The binder covers a patch of the target formed by one face of a helical stretch and a neighbouring loop, where charged side chains mix with nonpolar ones. The target is a thioesterase domain-containing protein from an Acidobacteriota bacterium, possibly just one domain of it. The binder is a 72-residue minibinder that meets this patch mainly with its second helix. All structures and binding outcomes here are computed, and none has been tested by experiment.

Target sequence: MSLTQQKGGILGKAGKRELGKEHLEFAQSRMKLSKFSVLVGFEVEHLYEGGAILRMKVQDHHRQIHSVVHGGVIAALADTAAAIAAYTVSPPGVELVTIELKINYLLPIVEGTVEAEGKVLRAGRNFVVVECDVRNDEAQLAAKALMTFGAAMNRSPETGAGIHQRAHVDRARANPKARTRTPS

Starting binder: MSREERLREIEKLKREIREQIERIRETYERLREAVEEGADEDEIEDLANTLAYQLGYLADLIELLEREEREL

Co-folded model of the target and the binder:
Amino acid sequence: MSLTQQKGGILGKAGKRELGKEHLEFAQSRMKLSKFSVLVGFEVEHLYEGGAILRMKVQDHHRQIHSVVHGGVIAALADTAAAIAAYTVSPPGVELVTIELKINYLLPIVEGTVEAEGKVLRAGRNFVVVECDVRNDEAQLAAKALMTFGAAMNRSPETGAGIHQRAHVDRARANPKARTRTPS
Amino acid sequence: MSREERLREIEKLKREIREQIERIRETYERLREAVEEGADEDEIEDLANTLAYQLGYLADLIELLEREEREL
Repeated sequence: MSLTQQKGGILGKAGKRELGKEHLEFAQSRMKLSKFSVLVGFEVEHLYEGGAILRMKVQDHHRQIHSVVHGGVIAALADTAAAIAAYTVSPPGVELVTIELKINYLLPIVEGTVEAEGKVLRAGRNFVVVECDVRNDEAQLAAKALMTFGAAMNRSPETGAGIHQRAHVDRARANPKARTRTPS
Repeated sequence: MSREERLREIEKLKREIREQIERIRETYERLREAVEEGADEDEIEDLANTLAYQLGYLADLIELLEREEREL
């Protein structure tokens, strides 16, 4: 919404490549299918090639017993933002799972709106590495995370053929060729 | 949410699915024509990728519809 409402510009953020309509629709539907993300209240603010910005309005059920937002909620927001960012550079039909998540909590978050921006650092054949900055209402860095995603292991369902037996991250679209086409 | 709001969402998803099927048909025809006319490899790859994302979105719309119908 905000990108399409910007005055005079056809570019989103400076130097960032916009997703094609079909890719955007797919990446957004992945988020809507996440019942957990919907339950907690994560909202997509912006999607671009290699990146995603999510926002969450702080509510009482996000808080731990000391009135600050629970670190687990912050980690979930960061993981979700990073996963969506990874989907923006992944082929359709791949299922990504978090292999590793590391997060450092830098400032408590008490109220307001929390923003998480996931940025793909590297997308390889089997893994996508994504960093995420979590910021408070004053744009201060409140947490920093680093995630590795992998393609889910394919298995045959007991009642049907395995649909994702050879899911792979598309290296041609996320690797050096994409980098030479993105910067102008 | 209310039953009435859920029914409206189901109707919206059904419309989107029908429209998405038509978009997929159109993209498939363009891809087939491009292959038959010998378009360059980049154009064919772009159409194939578009079709693949459209199919992924259709699958997700069907899952969303199924979930809404289960909760009705």

Each mutant is made from the current lead and compared with it, beginning with the starting binder.

## Mutant 1: Tyr53Gln

Binder Tyr53, on the second helix, lies against target Glu22, His23, Phe26 and Pro92 and hydrogen-bonds to the backbone of Ser90. Would Tyr53Gln leave the binder's predicted binding any different?

Result: Yes, it is predicted to bind far more weakly. No reliable bound structure emerges, and the mutation is dropped. Polar glutamine is probably a poor cover for the nonpolar rings of Phe26 and Pro92.

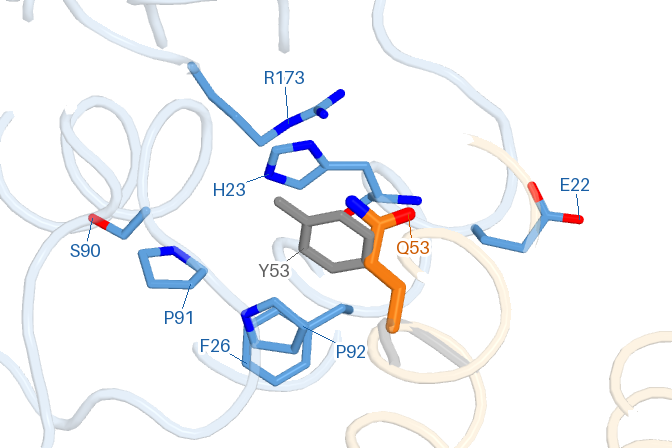
Tyr53Gln near target Glu22, His23, Phe26 and Pro92, with the old side chain gray, the new one orange and the target's residues blue. Throughout, dashed lines are the polar contacts of just the one model drawn; some don't hold up in repeat predictions, and the text doesn't count them.

## Mutant 2: Tyr57Asp

One turn along, binder Tyr57 rests on target Glu25 and Ser29. Does Tyr57Asp weaken or strengthen modelled binding?

Result: It weakens it greatly. The mutant cannot be placed with confidence, so Tyr57 stays. Aspartate likely gives up the ring's broad contact while bringing a negative charge close to Glu25.

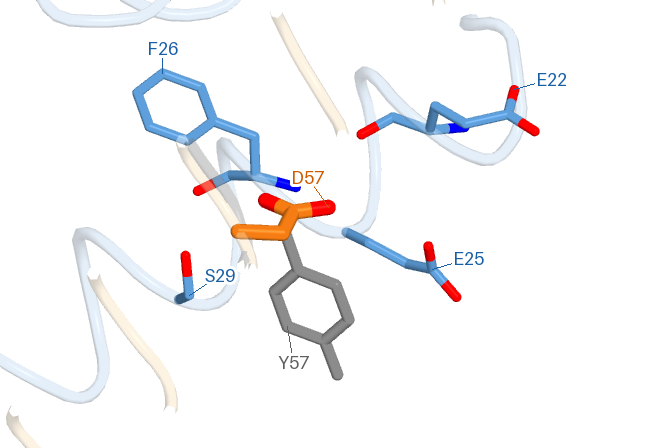
Tyr57Asp beside target Glu22, Glu25, Phe26 and Ser29.

## Mutant 3: Ala52Leu

The small binder residue Ala52 touches Pro92 in the target's loop. If we swap in Ala52Leu, is the binder expected to hold on any differently?

Result: Yes, it is predicted to hold on better, and this becomes the current lead. Leucine itself only grazes Pro92, but the binder repositions. Its Thr50 gains a hydrogen bond to target Glu22 and its Asp60 reaches Phe26, while the Tyr53 bond to Ser90 and the Gln54 contact with Glu22 disappear. The benefit may come from this new seating more than from leucine's own contact.

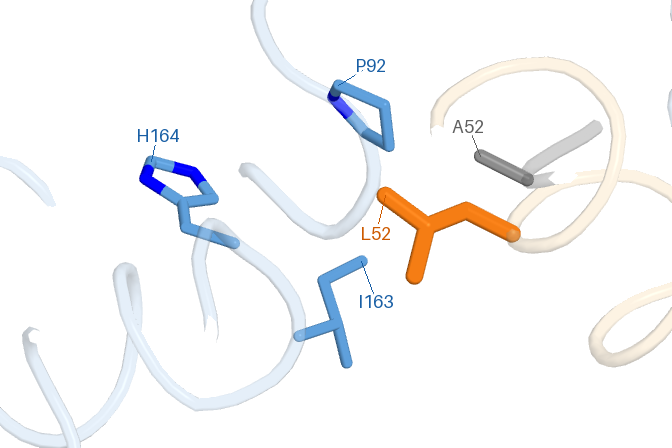
Ala52Leu with target Pro92, Ile163 and His164.

## Mutant 4: Thr50Leu

Binder Thr50 now both touches target Glu22 and hydrogen-bonds to it. What consequence would you predict for target engagement from Thr50Leu?

Result: Engagement is predicted to be far weaker. No trustworthy complex forms in the model, and threonine is kept. Leucine has no hydroxyl to offer the glutamate, and a larger, greasy side chain probably suits that charged neighbour poorly.

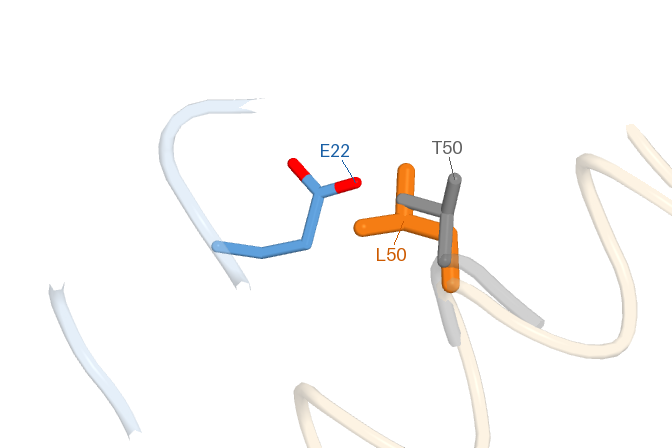
Thr50Leu next to target Glu22.

## Mutant 5: Gly56Met

Binder Gly56, which has no side chain, makes only glancing contact with target Phe26. Does Gly56Met reduce the predicted affinity?

Result: No, predicted affinity rises, and this mutant takes over as the current lead. Met56 nestles against both Phe26 and Pro92. As the binder adjusts, its Leu52 settles onto Pro92 and its Tyr57 reaches Phe26. The flexible, nonpolar methionine seems to fill space between the target's helix and loop, and it also favors a helix more than glycine does.

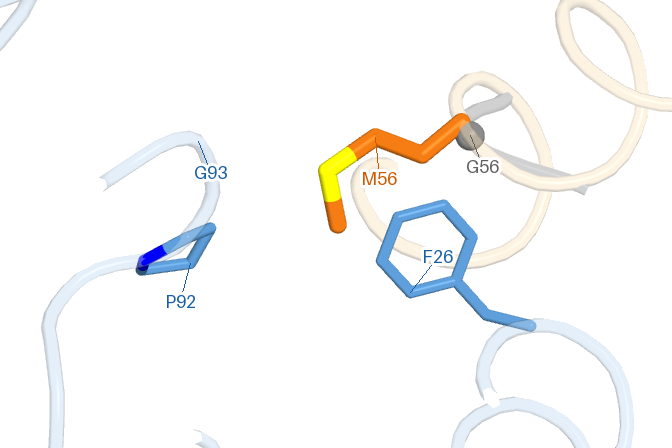
Gly56Met with target Phe26, Pro92 and Gly93.

## Mutant 6: Thr50Leu

With Met56 in place, binder Thr50 still touches and hydrogen-bonds to target Glu22. Would Thr50Leu leave this version binding any differently in the model?

Result: Yes, far more weakly. Again there is no dependable bound structure, and the mutation is discarded. The added packing around Phe26 apparently cannot make up for removing a polar partner of Glu22.

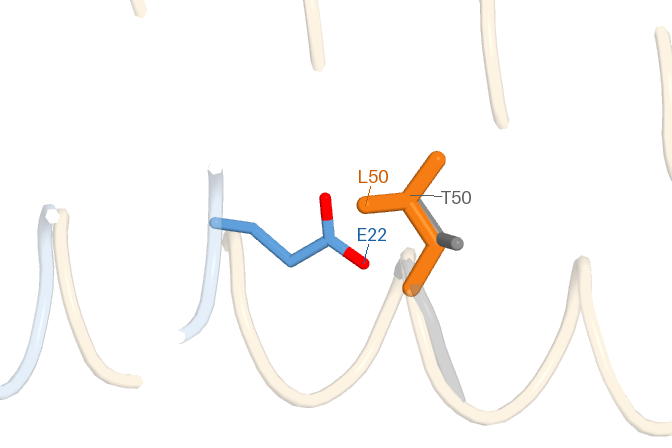
Thr50Leu in the Met56 binder, beside target Glu22.

## Mutant 7: Glu37Ser, Tyr53Ile, Ala59Glu

Binder Tyr53 contacts target Glu22, His23, Phe26 and Pro92. Glu37, on the binder's first helix, and Ala59, on its second, have no lasting contact with the target. Do Glu37Ser, Tyr53Ile and Ala59Glu together weaken or strengthen predicted binding?

Result: They weaken it, so the current lead stands. Ile53 keeps all four of tyrosine's neighbours, and Ser37 and Glu59 stay clear of the target. The binder moves, bringing its Asn49 onto Pro92 but breaking the bond from Thr50 to Glu22. That loss may contribute, though no single mutation can be blamed.

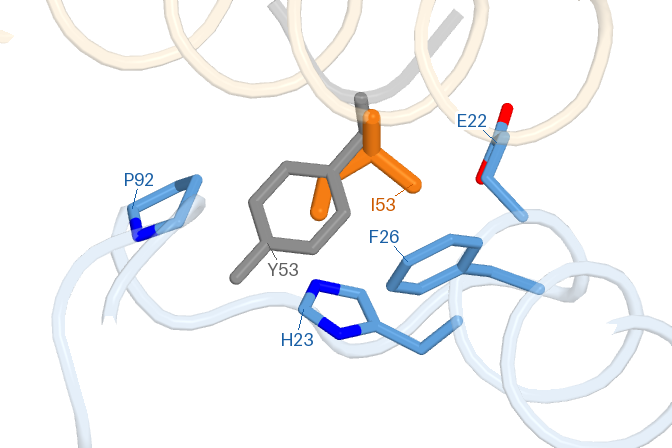
Tyr53Ile among target Glu22, His23, Phe26 and Pro92.

## Mutant 8: Thr50Leu, Tyr53Ile, Ala59Glu

Binder Thr50 bonds to target Glu22, Tyr53 spans Glu22, His23, Phe26 and Pro92, and Ala59 has no regular partner. If we swap in Thr50Leu, Tyr53Ile and Ala59Glu, does the modelled hold change?

Result: Yes, the binder is predicted to lose some hold, and the set is not kept. In a displaced arrangement, Leu50 touches Glu22 without a hydrogen bond, and Ile53 retains His23, Phe26 and Pro92 but loses Glu22. Glu59 stays off the target. Poorer contact with Glu22 is a plausible cause, although the contacts do not explain why the drop is smaller than with Thr50Leu alone.

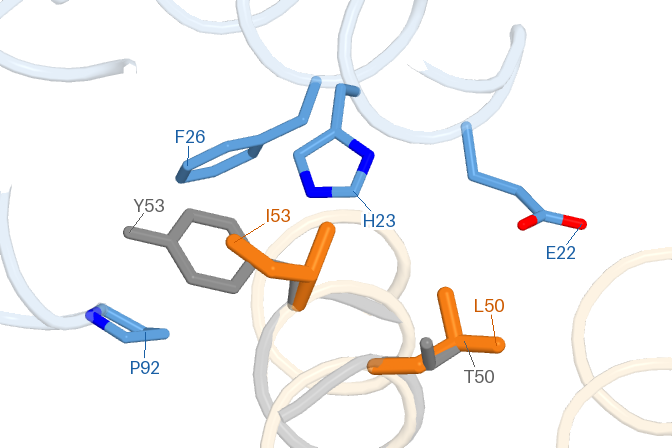
Tyr53Ile and Thr50Leu with target Glu22, His23, Phe26 and Pro92.

## Mutant 9: Gln20Ile, Tyr53Ile, Arg67Gln

Gln20, on the binder's first helix, has no persistent target contact, while Tyr53 covers Glu22, His23, Phe26 and Pro92. Late in the second helix, Arg67 leans on target Leu33 and hydrogen-bonds to its backbone. What would you predict for engagement after Gln20Ile, Tyr53Ile and Arg67Gln?

Result: Predicted engagement is stronger, and all three pass into the current lead. Ile20 stays off the target, Ile53 keeps the same four neighbours, and Gln67 just brushes Leu33. With the binder reseated, its Arg23 forms salt bridges to target Glu22 and Glu25, and Gln54 replaces Thr50 as the hydrogen-bond partner of Glu22.

This polar network may explain the gain, but the credit cannot be divided. Tyr53Ile has now appeared in both better and worse mutants, so isoleucine looks acceptable there without being a demonstrated improvement.

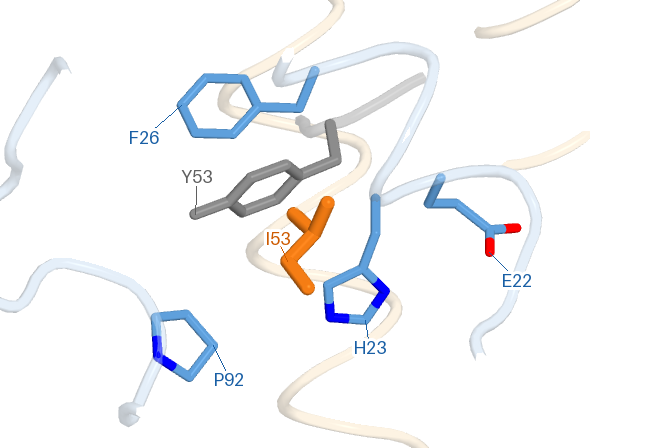
Tyr53Ile set against target Glu22, His23, Phe26 and Pro92.

## Mutant 10: Asp60Glu

Binder Asp60 touches target Phe26, Ser29 and Leu33, hydrogen-bonds to Ser29 and forms a salt bridge with Arg30. Does Asp60Glu, which adds one carbon, reduce the computed affinity?

Result: Yes, computed affinity falls sharply, and aspartate stays. Glu60 keeps the salt bridge and lies against Phe26, Arg30 and Leu33, but the binder shifts and this position loses Ser29 altogether. The shorter side chain probably lets one carboxylate serve both Ser29 and Arg30, so matching the charge is not enough.

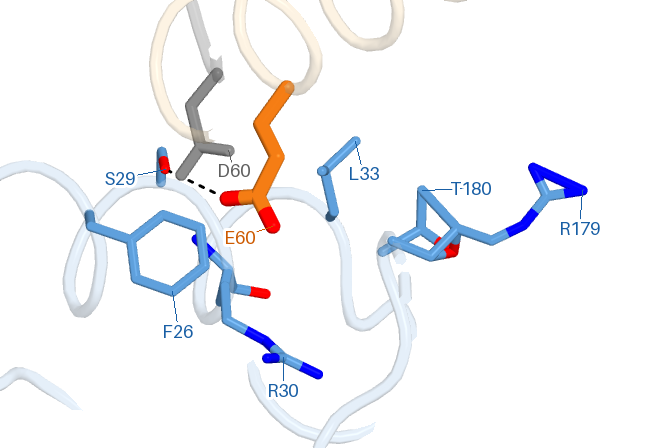
Asp60Glu with target Phe26, Ser29, Arg30 and Leu33.

## Mutant 11: Arg23Trp, Gln54Glu, Met56Ser

Binder Arg23 pairs with target Glu22 and Glu25, though it is also near the positive Lys21. Gln54 touches and hydrogen-bonds to Glu22, and Met56 covers Phe26 and Pro92. Would Arg23Trp, Gln54Glu and Met56Ser leave predicted binding any different?

Result: Yes, it is far weaker. The model finds no convincing placement, and the current lead is unchanged. Tryptophan cannot form the salt bridges, glutamate may repel Glu22, and serine offers little nonpolar surface. Any or all of these could be responsible.

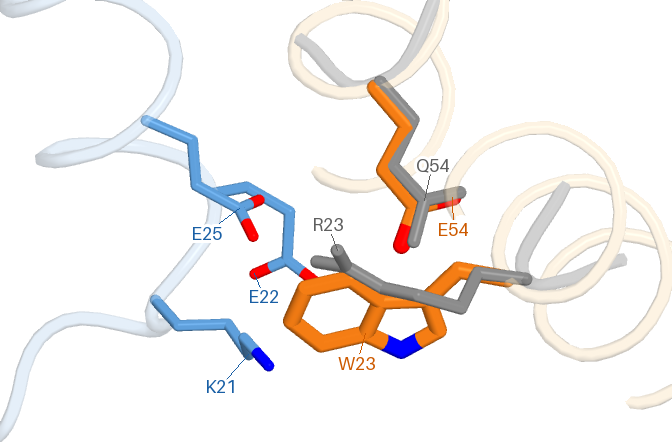
Arg23Trp and Gln54Glu near target Lys21, Glu22 and Glu25.

## Mutant 12: Asn49Val

In the current lead, binder Asn49 sits against target Pro92. Does Asn49Val weaken or strengthen modelled binding?

Result: Neither; the prediction is about steady, and asparagine is retained. The binder changes position, with Val49 only skimming His23 and Pro92. This site seems peripheral, so a more nonpolar side chain may bury too little surface to matter.

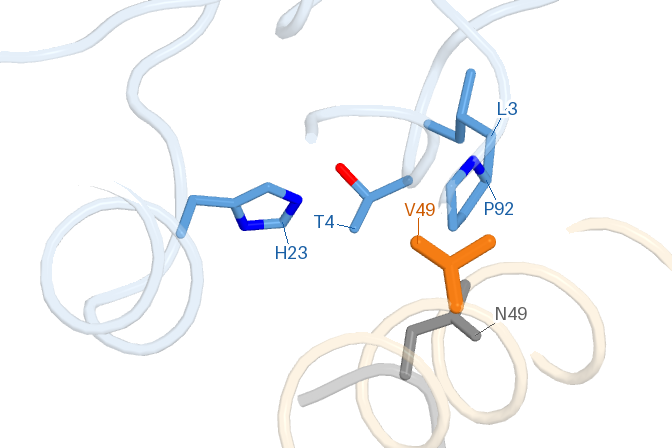
Asn49Val with target Leu3, Thr4, His23 and Pro92.

## Mutant 13: Arg23Leu, Tyr57Phe, Asp60Gly

Binder Arg23 bridges target Glu22 and Glu25, and Tyr57 lies across Glu25, Phe26 and Ser29. Asp60 bonds with Ser29 and Arg30 while touching Phe26 and Leu33. If we swap in Arg23Leu, Tyr57Phe and Asp60Gly, is the hold expected to change?

Result: Yes, much of the predicted hold is lost. No credible complex is found, and the mutations are set aside. Removing two charged groups and a hydroxyl likely strips away key polar interactions. Phenylalanine keeps the ring, and this combination cannot tell us whether Tyr57Phe alone would be tolerated.

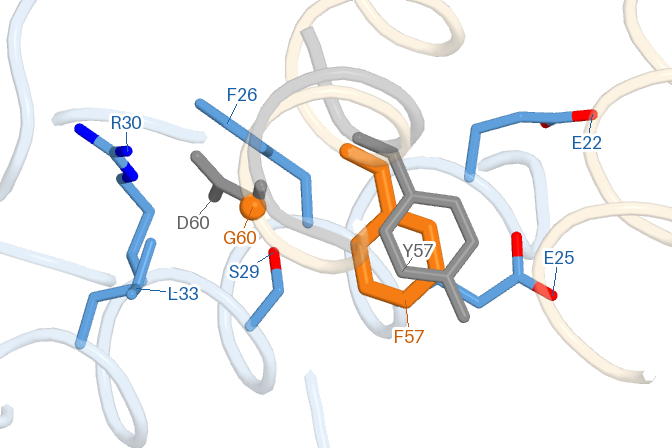
Tyr57Phe and Asp60Gly with target Glu25, Phe26, Ser29, Arg30 and Leu33.

## Mutant 14: Met56Gly

Binder Met56 reaches both target Phe26 and Pro92. What would you predict for engagement if Met56Gly restores the starting residue?

Result: Engagement is predicted to weaken, so methionine remains. Gly56 makes only faint contact with Phe26, and the binder moves. The reversal suggests that this side chain still contributes after the other changes to the interface.

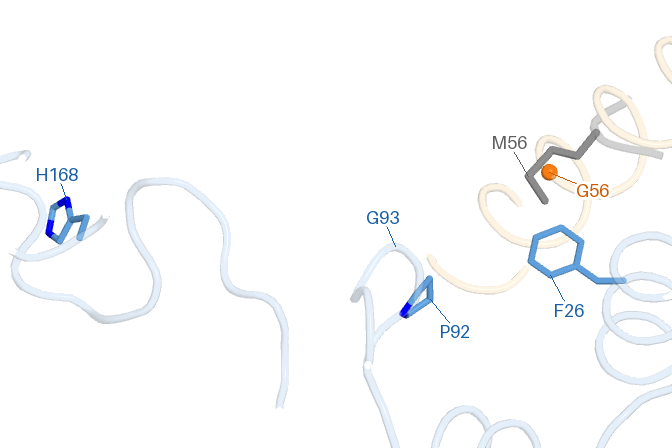
Met56Gly with target Phe26, Pro92, Gly93 and His168.

## Mutant 15: Met56Gln

Glutamine is similar in length to binder Met56, which lies on target Phe26 and Pro92, but it ends in an amide. Does Met56Gln reduce the predicted affinity?

Result: Yes, predicted affinity decreases, and the mutation is not adopted. The binder resettles, with Gln56 touching Phe26 but not Pro92. Length alone seems insufficient, and nonpolar character probably matters too.

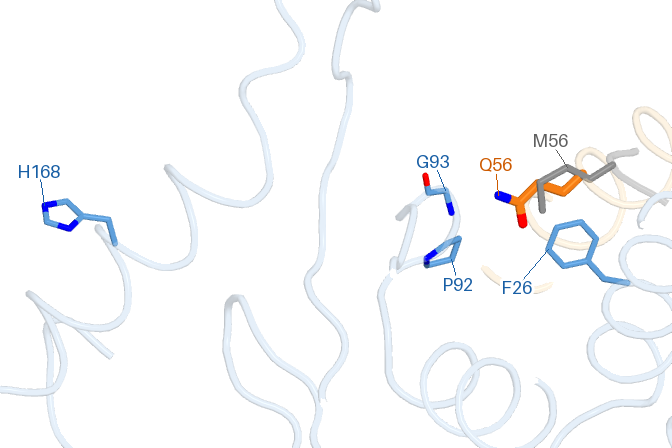
Met56Gln with target Phe26, Pro92, Gly93 and His168.

## What this target asks of a binder

The best design overall is mutant 9, which carries Gln20Ile, Ala52Leu, Tyr53Ile, Gly56Met and Arg67Gln. Its interface is modelled with confidence, and it is predicted to bind far better than the starting binder.

Final binder: MSREERLREIEKLKREIREIIERIRETYERLREAVEEGADEDEIEDLANTLLIQLMYLADLIELLEQEEREL

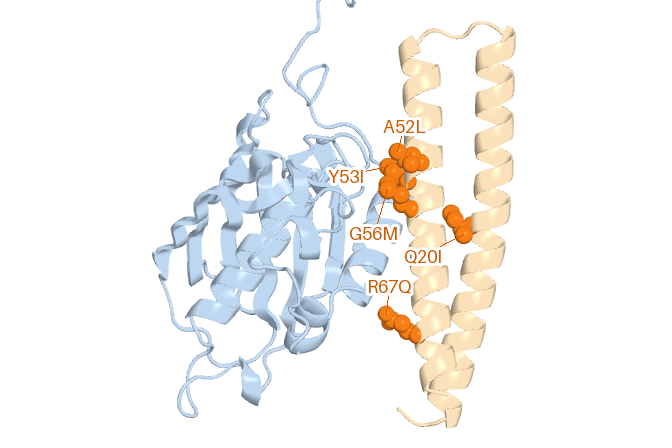
The whole final complex, with the target pale blue, the binder pale orange and the side chains that differ from the start shown as orange spheres.

The predictions favor a nonpolar centre over target Phe26 and Pro92, built from leucine at binder position 52, isoleucine or tyrosine at 53 and methionine at 56. Beside it, they favor keeping Tyr57 across Glu25, Phe26 and Ser29. Binder Glu63 and Leu64 extend the contact to target Leu33, though neither is varied here.

Around that centre, the predictions favor well-matched polar partners. Target Glu22 is met by binder Thr50 and Gln54, Arg23 pairs with both Glu22 and Glu25, and the short Asp60 serves Ser29 and Arg30 together. Position 49 accepts either asparagine or valine.

The changes to avoid, according to the same predictions, are glutamine at binder position 53 or 56, glycine at 56, leucine at 50, aspartate at 57 and even the modest lengthening of Asp60 to glutamate.